Fitting a helical minibinder to an NADH-quinone oxidoreductase

The site on this target, an NADH-quinone oxidoreductase from Bacteroidota, poses a problem of mixed chemistry. Aromatic and aliphatic side chains lie across a sheet, short helices and long loops, with charged groups scattered among them. A binder has to cover the greasy patches while giving those charges either a partner or access to water. Our 68-residue minibinder meets this surface with its first two helices and the loop between them.

The structures and outcomes here all come from computed predictions, and no affinity has been measured.

Target sequence: MTNDVLKIKLAELLPAATFEEGTEWITIQLSPQDFSTSMQLLYRDDLLSMNYLFCLTCVDWKTHLTMVYHLTSTTHRCPLVIKVKLENTKPEIETVSHFWKTAIFHEREVYEMFGVNFLNHPDLRLLILPDGWEGKNPMRKDFEDPVNMIKL

Starting binder: SELEEAIVIAEVFVSRLYFMKKEQGKEEMKRLRMLAELRKRKIRELFGDNKEKIDFYVSKLDEIINSN

Modelled complex:
């Protein structure tokens, strides 16, 4: 599968998605309200065969958060990047861990570092932060002095 | 198994650091370095005395954070 073929199939499957220009990998933006349905369609489409989530991360732009999902197929290996903008205040998004099991650990780290609430997550709790750090969210840009956080 | 779960977590840590660095600018390197140190600590906890796995994943994280 090529990027051109992937783009055509995505435009048909996800007509509300917008494409970013000038990216190495096909990159789409989804609205929060279209996210859950769109991810289910991506998971279930046999032709796209998006069976492998290889990265899930979050970026803090000060004005908003951006969730970034990296999908591919173990057969055709064409990557897809999905971005969703979230509000800074009480950010939330539906879990994708029911489709891609590795998302359990990706989502736990984003939860603790950025404070994103993953709705319907099977076990949403701290992963690498010490006890008492829940809600501190040290990867947020409004968190002061992240360098002194760790005593090694 | 516990080992298989630890490997999945460690692979997630490496992949996330790589793509976070790719997505963010130079000014975020303080937070990325802090995150790398937290992940190394967790890797040591997860693998215990399995020095081979610890060295492998710690070196992968260091390679990402120290590359241009």
């Amino acid at each position: 599968m090529t990027n051109d073929v992937l783009k055509i199939k995505l435009a048909e499957l996800l007509p509300a998605a917008t494409f970013e220009e000038g990216t190495e990998w096909i990159t789409i933006q989804l609205s929060p309200q279209d996210f859950s349905t769109s991810m289910q369609l991506l998971y279930r489409d046999d032709l796209l065969s998006m069976n492998y989530l290889f990265c899930l991360t979050c970026v803090d732009w000060k004005t908003h958060l951006t969730m970034v999902y990296h999908l591919t197929s173990t057969t055709h290996r064409c990557p897809l990047v999905i971005k969703v903008k979230l509000e800074n205040t009480k950010p939330e998004i539906e879990t994708v861990s029911h489709f891609w099991k590795t998302a359990i650990f990706h989502e736990r780290e984003v939860y603790e570092m950025f404070g994103v609430n993953f709705l319907n997550h099977p076990d949403l709790r701290l992963l690498i932060l010490p006890d008492g750090w829940e809600g501190k969210n040290p990867m947020r840009k409004d968190f002061e002095d992240p360098v002194n956080m760790i005593k090694l | 198994s516990e080992l298989e779960e630890a490997i999945v977590i460690a692979e997630v840590f490496v992949s996330r650091l790589y793509f976070m660095k790719k997505e963010q600018g130079k000014e975020e390197m303080k937070r990325l370095r802090m995150l790398a140190e937290l992940r190394k600590r967790k890797i040591r906890e997860l693998f215990g005395d399995n020095k081979e796995k610890i060295d492998f994943y710690v070196s992968k994280l260091d390679e990402i954070i120290n590359s241009n």

Each mutant carries one edit and is compared with the template, the best design up to that point.

1. The first mutant has valine in place of Met20, a first-helix residue that lies against the target's Thr57 and Phe114. The binder bearing this edit is predicted to underperform the template. It yields no reliable pose, so there are no new contacts to inspect. Valine lacks methionine's reach, which may matter in this setting, and the edit is set aside.

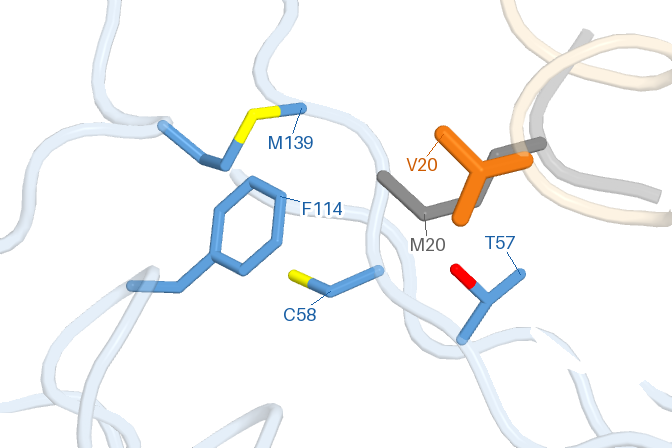
Valine in place of binder Met20 near target Thr57, Cys58, Phe114 and Met139, with the old side chain gray, the new one orange and target residues blue. The close-ups each come from a single predicted structure, whose polar contacts are dashed; some don't hold up in repeat predictions, and the text doesn't count them.

2. Glutamate goes in place of Arg41, on the second helix, where the arginine rests against the target's last residue, Leu152. Its predicted binding is judged far worse than the template's, and the complex cannot be placed with confidence. The edit shortens the side chain and reverses its charge near the end of the target chain, so lost packing or repulsion from the terminal carboxylate could be responsible.

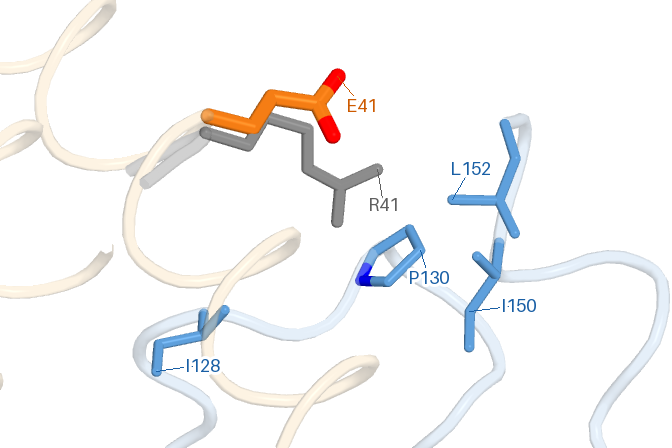
Glutamate in place of binder Arg41, with target Ile128, Pro130, Ile150 and Leu152.

3. Next is aspartate in place of Glu28, the loop residue that packs against target Lys141 and forms a salt bridge with it. The computed verdict is detrimental. No trustworthy pose emerges, so I can only infer that keeping the charge is insufficient and that glutamate's extra methylene helps position it.

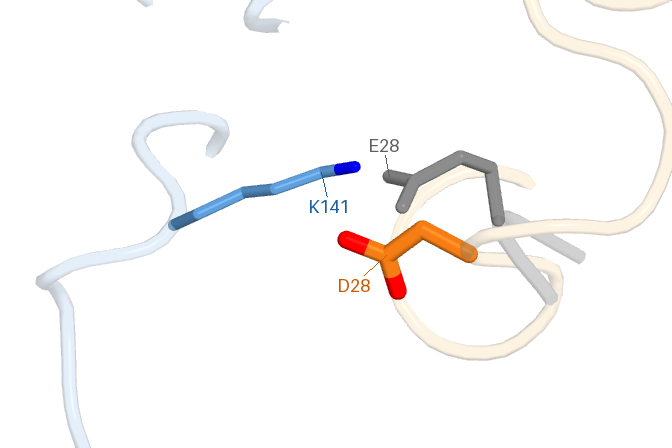
Aspartate in place of binder Glu28, beside target Lys141.

4. This mutant has tyrosine in place of Phe13, whose ring projects from the first helix onto target Glu109, Leu127 and Ile128. The edit is expected to weaken the complex. Again the pose is too uncertain to read. A hydroxyl pushed toward aliphatic side chains would shed water with little in return, which is a plausible cost. The starting design remains the template.

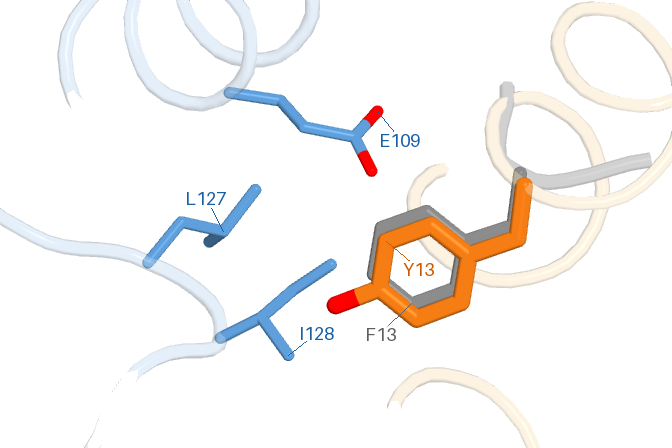
Tyrosine in place of binder Phe13, among target Glu109, Leu127 and Ile128.

5. Now we have leucine in place of Lys53, on the third helix, which makes no persistent contact with the target. This binder is predicted to outperform the template. The leucine stays clear of the target too, but the interface adjusts. Binder Met20 gains target Met139, binder Arg39 gains target Ile128, and binder Glu23 trades its salt bridge with target Lys83 for a hydrogen bond to target Thr57. The effect appears indirect, perhaps through the packing of the binder's own helices. Leu53 is carried forward.

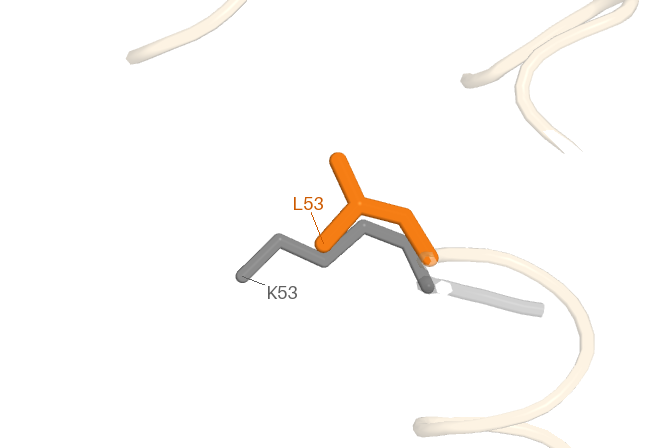
Leucine in place of binder Lys53, with no target residue close enough to draw.

6. The next edit is tyrosine in place of Phe19, a first-helix ring seated among target Trp25, Phe54, Cys55 and His70. Against the new template, its modelled binding is judged worse. Tyrosine keeps the same neighbours, but a turn further along, binder Met20 loses target Met139 and binder Glu23 loses its hydrogen bond to target Thr57. The longer side chain may be nudging this end of the helix out of position.

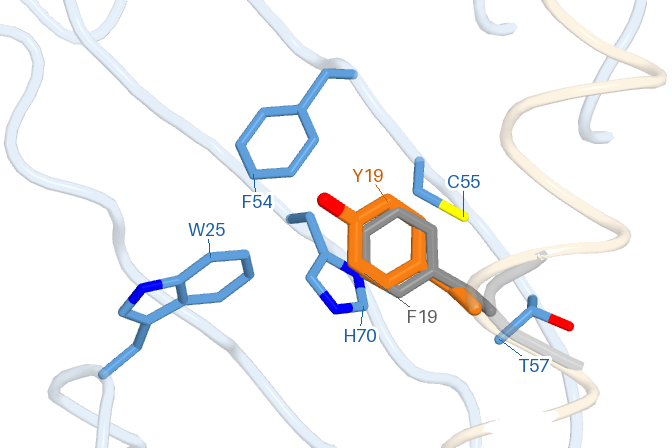
Tyrosine in place of binder Phe19, with target Trp25, Phe54, Cys55, Thr57 and His70.

7. Valine in place of Met20 returns, now alongside Leu53, in a template where the methionine touches target Thr57, Phe114 and Met139. The computed verdict is strongly beneficial. Valine itself only grazes target Met139, while binder Val8 gains target Thr102, binder Val12 gains target Glu109, and binder Arg16 moves its hydrogen bond from the backbone of target Leu56 to Thr57. A smaller residue may let the helix settle differently. Since the same edit fared worse with Lys53, its value evidently depends on the rest of the binder. Val20 joins the template.

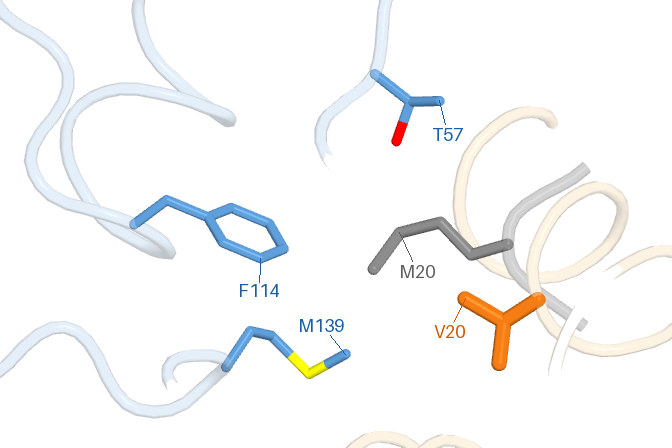
Valine in place of binder Met20, with target Thr57, Phe114 and Met139.

8. Here glutamate stands in place of Arg39, a second-helix residue that forms a salt bridge with target Glu109 and leans on target Ile128. The edit is expected to weaken the complex. The new carboxylate sits close to that of Glu109, and binder Val12 loses its contact with the same target residue. Replacing an ion pair with two like charges is the likely explanation.

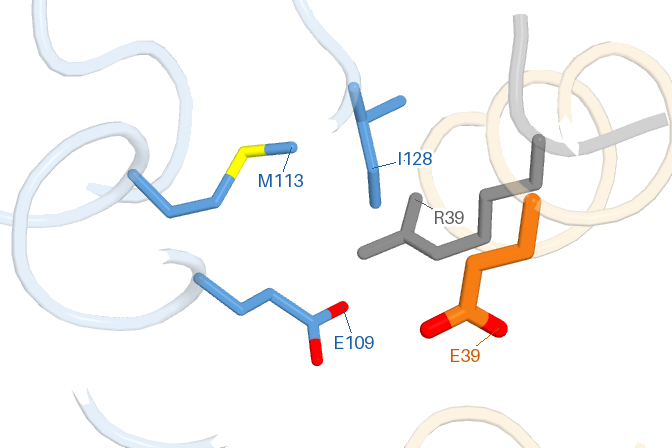
Glutamate in place of binder Arg39, with target Glu109, Met113 and Ile128.

9. This mutant has isoleucine in place of Leu35, which packs from the second helix against target Met113 and Pro138. It is predicted to underperform the template by a wide margin. Isoleucine keeps target Met113 and exchanges Pro138 for Met139, while binder Ile9, Val12 and Arg16 each lose a contact. The two side chains are equally large and similarly greasy, so I suspect shape: isoleucine branches next to the backbone, which restricts its packing and suits a helix less well.

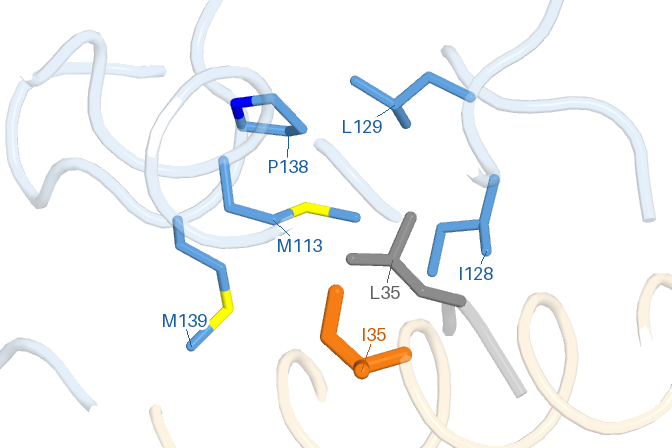
Isoleucine in place of binder Leu35, with target Met113, Ile128, Leu129, Pro138 and Met139.

10. Near the start of the first helix comes threonine in place of Glu5, whose side chain lies against target Phe105. Its predicted binding is judged far worse. Threonine scarcely reaches the ring, and binder Val8 and Val12 come away from target Thr102 and Glu109 respectively. A short, branched residue with a modest helix propensity may unsettle these opening turns.

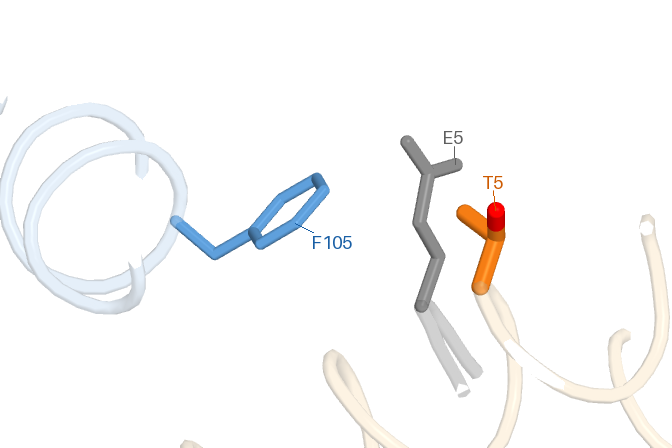
Threonine in place of binder Glu5, beside target Phe105.

11. Then comes serine in place of Arg16, in the middle of the first helix. The arginine forms a salt bridge with target Glu109, hydrogen-bonds to target Thr57 and packs against target Phe114. The computed verdict is strongly beneficial. Serine only brushes target Phe54, Cys55 and His106, but the pose shifts: binder Phe19 picks up target Trp25 and Phe54, and binder Val12 moves from target Phe105 to Thr102. My reading is that the arginine's bulk, despite its attractive contacts, keeps the helix from a better seat. Ser16 is carried forward.

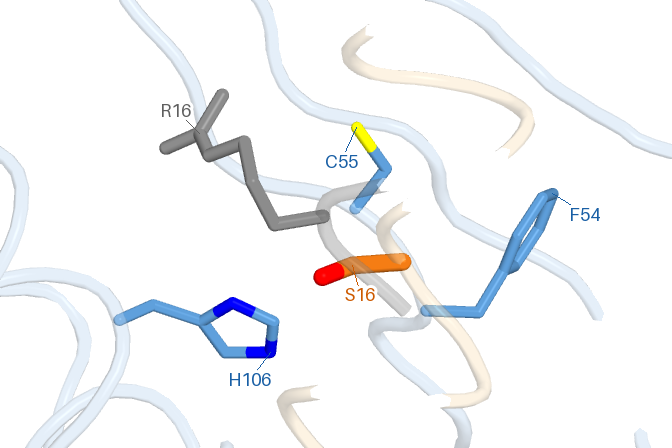
Serine in place of binder Arg16, with the old binder laid onto the new pose and target Phe54, Cys55 and His106 drawn.

12. At the same position we try valine in place of Ser16, which makes just those glancing contacts. The edit is expected to weaken the complex. Valine lightly touches target Cys55, Leu56, Thr57, His106 and Glu109 without packing firmly, and binder Glu23 loses its packing on target Thr57 and Val68. Taken with the arginine result, this suggests that a small side chain suits the spot.

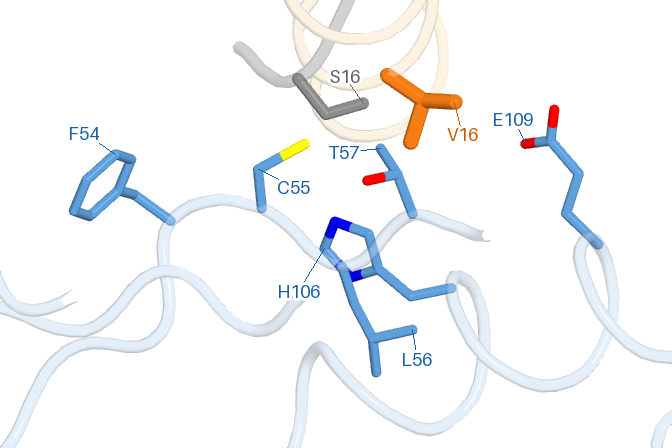
Valine in place of binder Ser16, with target Phe54, Cys55, Leu56, Thr57, His106 and Glu109.

13. Aspartate in place of Glu28 is tried on the current template, where the glutamate still pairs with target Lys141. This binder is predicted to underperform the template badly. The salt bridge survives, but binder Gln24 loses its hydrogen bond to target Thr57. Perhaps the shorter side chain pulls on the loop to reach the lysine, although the contacts hardly account for so large a drop.

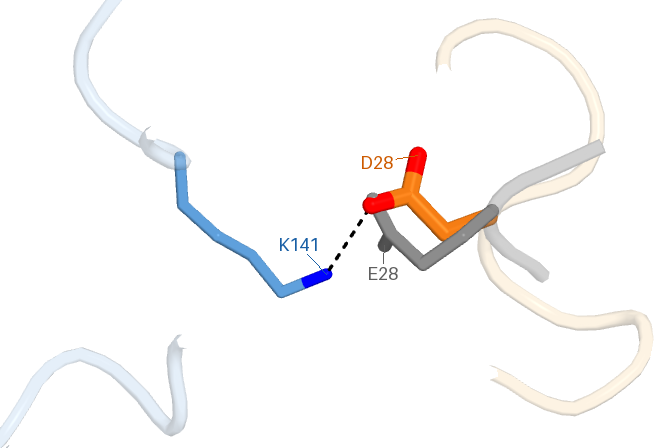
Aspartate in place of binder Glu28 on the current template, beside target Lys141.

14. This mutant has arginine in place of Glu5, which still rests on target Phe105. Its modelled binding is judged about equivalent, and the template stays. Arginine makes only slight contact with the ring, as threonine did, so loss of that contact cannot alone explain threonine's result. Glutamate and arginine are both long and comfortable in a helix, which may matter more here than charge.

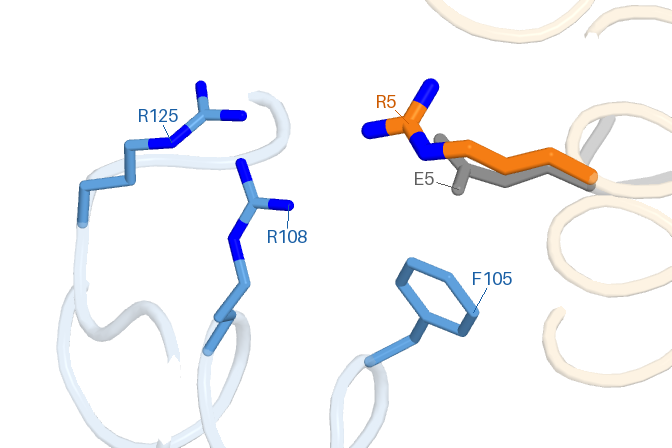
Arginine in place of binder Glu5, with target Phe105, Arg108 and Arg125.

15. One turn along is leucine in place of Ile9, another residue packed on target Phe105. The computed verdict is inconsequential. Leucine keeps the ring and also reaches target Leu127, while binder Glu5 loses Phe105 and binder Lys42 loses its packing on Leu127. The gains and losses seem to cancel, and the template keeps Ile9.

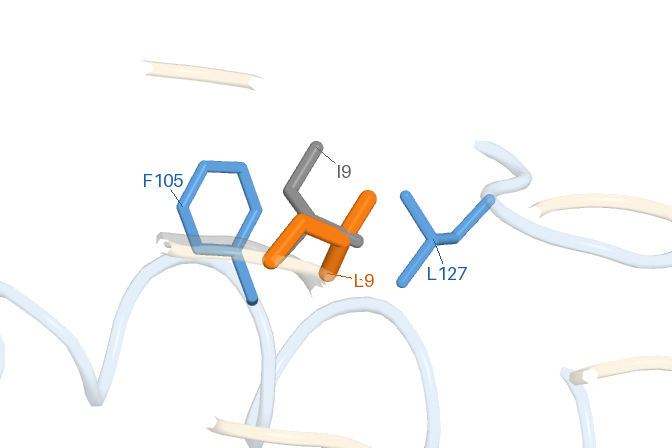
Leucine in place of binder Ile9, with target Phe105 and Leu127.

16. On the second helix we put isoleucine in place of Leu38, which nestles among target Ile128, Ile150 and Leu152. The edit is expected to weaken the complex greatly. Isoleucine holds target Ile128 and finds Met149 but lets go of Ile150 and Leu152, and binder Glu23 comes off target Thr57 and Val68. Leucine's more distant fork probably bridges these stretches of target loop in a way its isomer cannot.

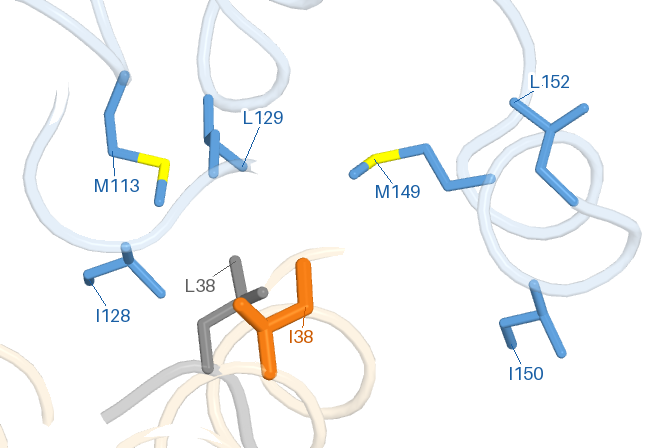
Isoleucine in place of binder Leu38, with target Met113, Ile128, Leu129, Met149, Ile150 and Leu152.

17. Back in the loop, tyrosine goes in place of Glu28, the salt-bridge partner of target Lys141. The binder bearing it is predicted to fall far short of the template. The ring packs against target Met139 and Lys141, but the ion pair is gone, and binder Glu23 again loses its packing on target Thr57 and Val68. Together with aspartate, this points to a need for both glutamate's charge and its length.

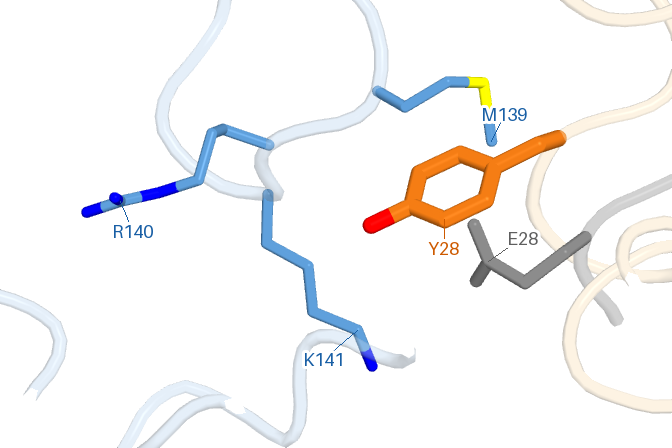
Tyrosine in place of binder Glu28, with target Met139, Arg140 and Lys141.

18. Next is arginine in place of Lys30, early in the second helix and in marginal contact with target Val147. Its predicted binding is judged about the same. Arginine touches that valine just as lightly, as one might expect for two long, positive side chains at the rim of an interface. Lys30 stays.

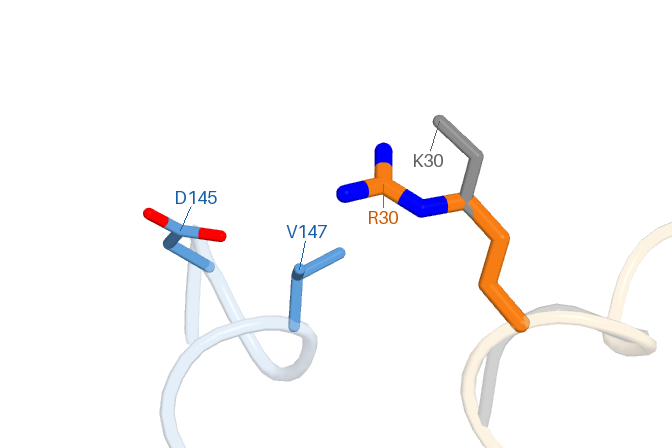
Arginine in place of binder Lys30, with target Asp145 and Val147.

19. This mutant has histidine in place of Phe19, whose ring sits among target Trp25, Phe54, Cys55 and His70. The computed verdict is inconsequential, and the template is unchanged. Histidine keeps all those neighbours. The pocket seems to accept a compact, flat ring even when it is polar, so tyrosine's trouble on an earlier template may have been its length.

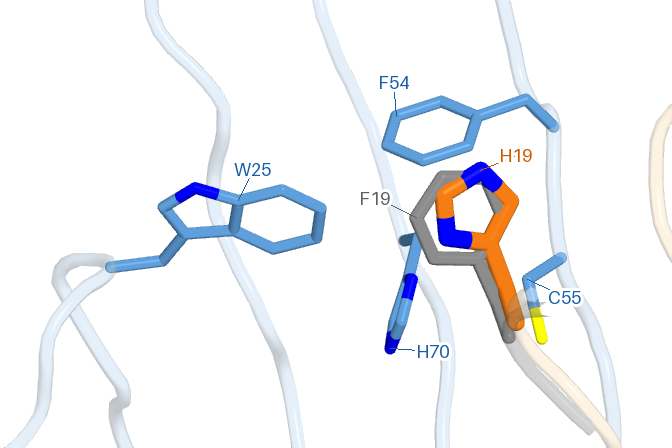
Histidine in place of binder Phe19, with target Trp25, Phe54, Cys55 and His70.

The best design overall is mutant 11, with serine in place of Arg16, valine in place of Met20 and leucine in place of Lys53. It is predicted to bind far better than the starting design, and its interface is modelled with confidence.

Final binder: SELEEAIVIAEVFVSSLYFVKKEQGKEEMKRLRMLAELRKRKIRELFGDNKELIDFYVSKLDEIINSN

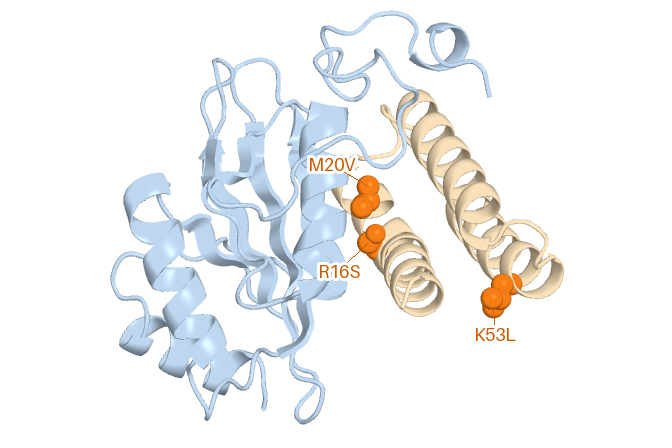
The final complex, with the target pale blue, the binder pale orange and the side chains that differ from the start as orange spheres.

For this target, the predictions favor a first helix with hydrophobic side chains at binder positions 8, 9 and 12, covering target Phe105, Thr102 and His106. They favor phenylalanine at 13 against target Leu127 and Ile128, and phenylalanine or histidine at 19 beside target Trp25 and His70. Position 16 does best with a small serine, and 20 with valine, though that preference appears only with Leu53 present. Position 5 accepts a long, helix-friendly residue of either charge.

Along the loop and second helix, the predictions favor leucines at binder positions 35 and 38, against target Met113, Met139, Ile128, Ile150 and Leu152. They also favor binder Glu28 paired with target Lys141, binder Arg39 paired with target Glu109, and binder Arg41 at the target's tail. They argue against acids at 39 or 41, aspartate or tyrosine at 28, tyrosine at 13 or 19, arginine at 16, and side chains branched next to the backbone at 5, 16, 35 and 38.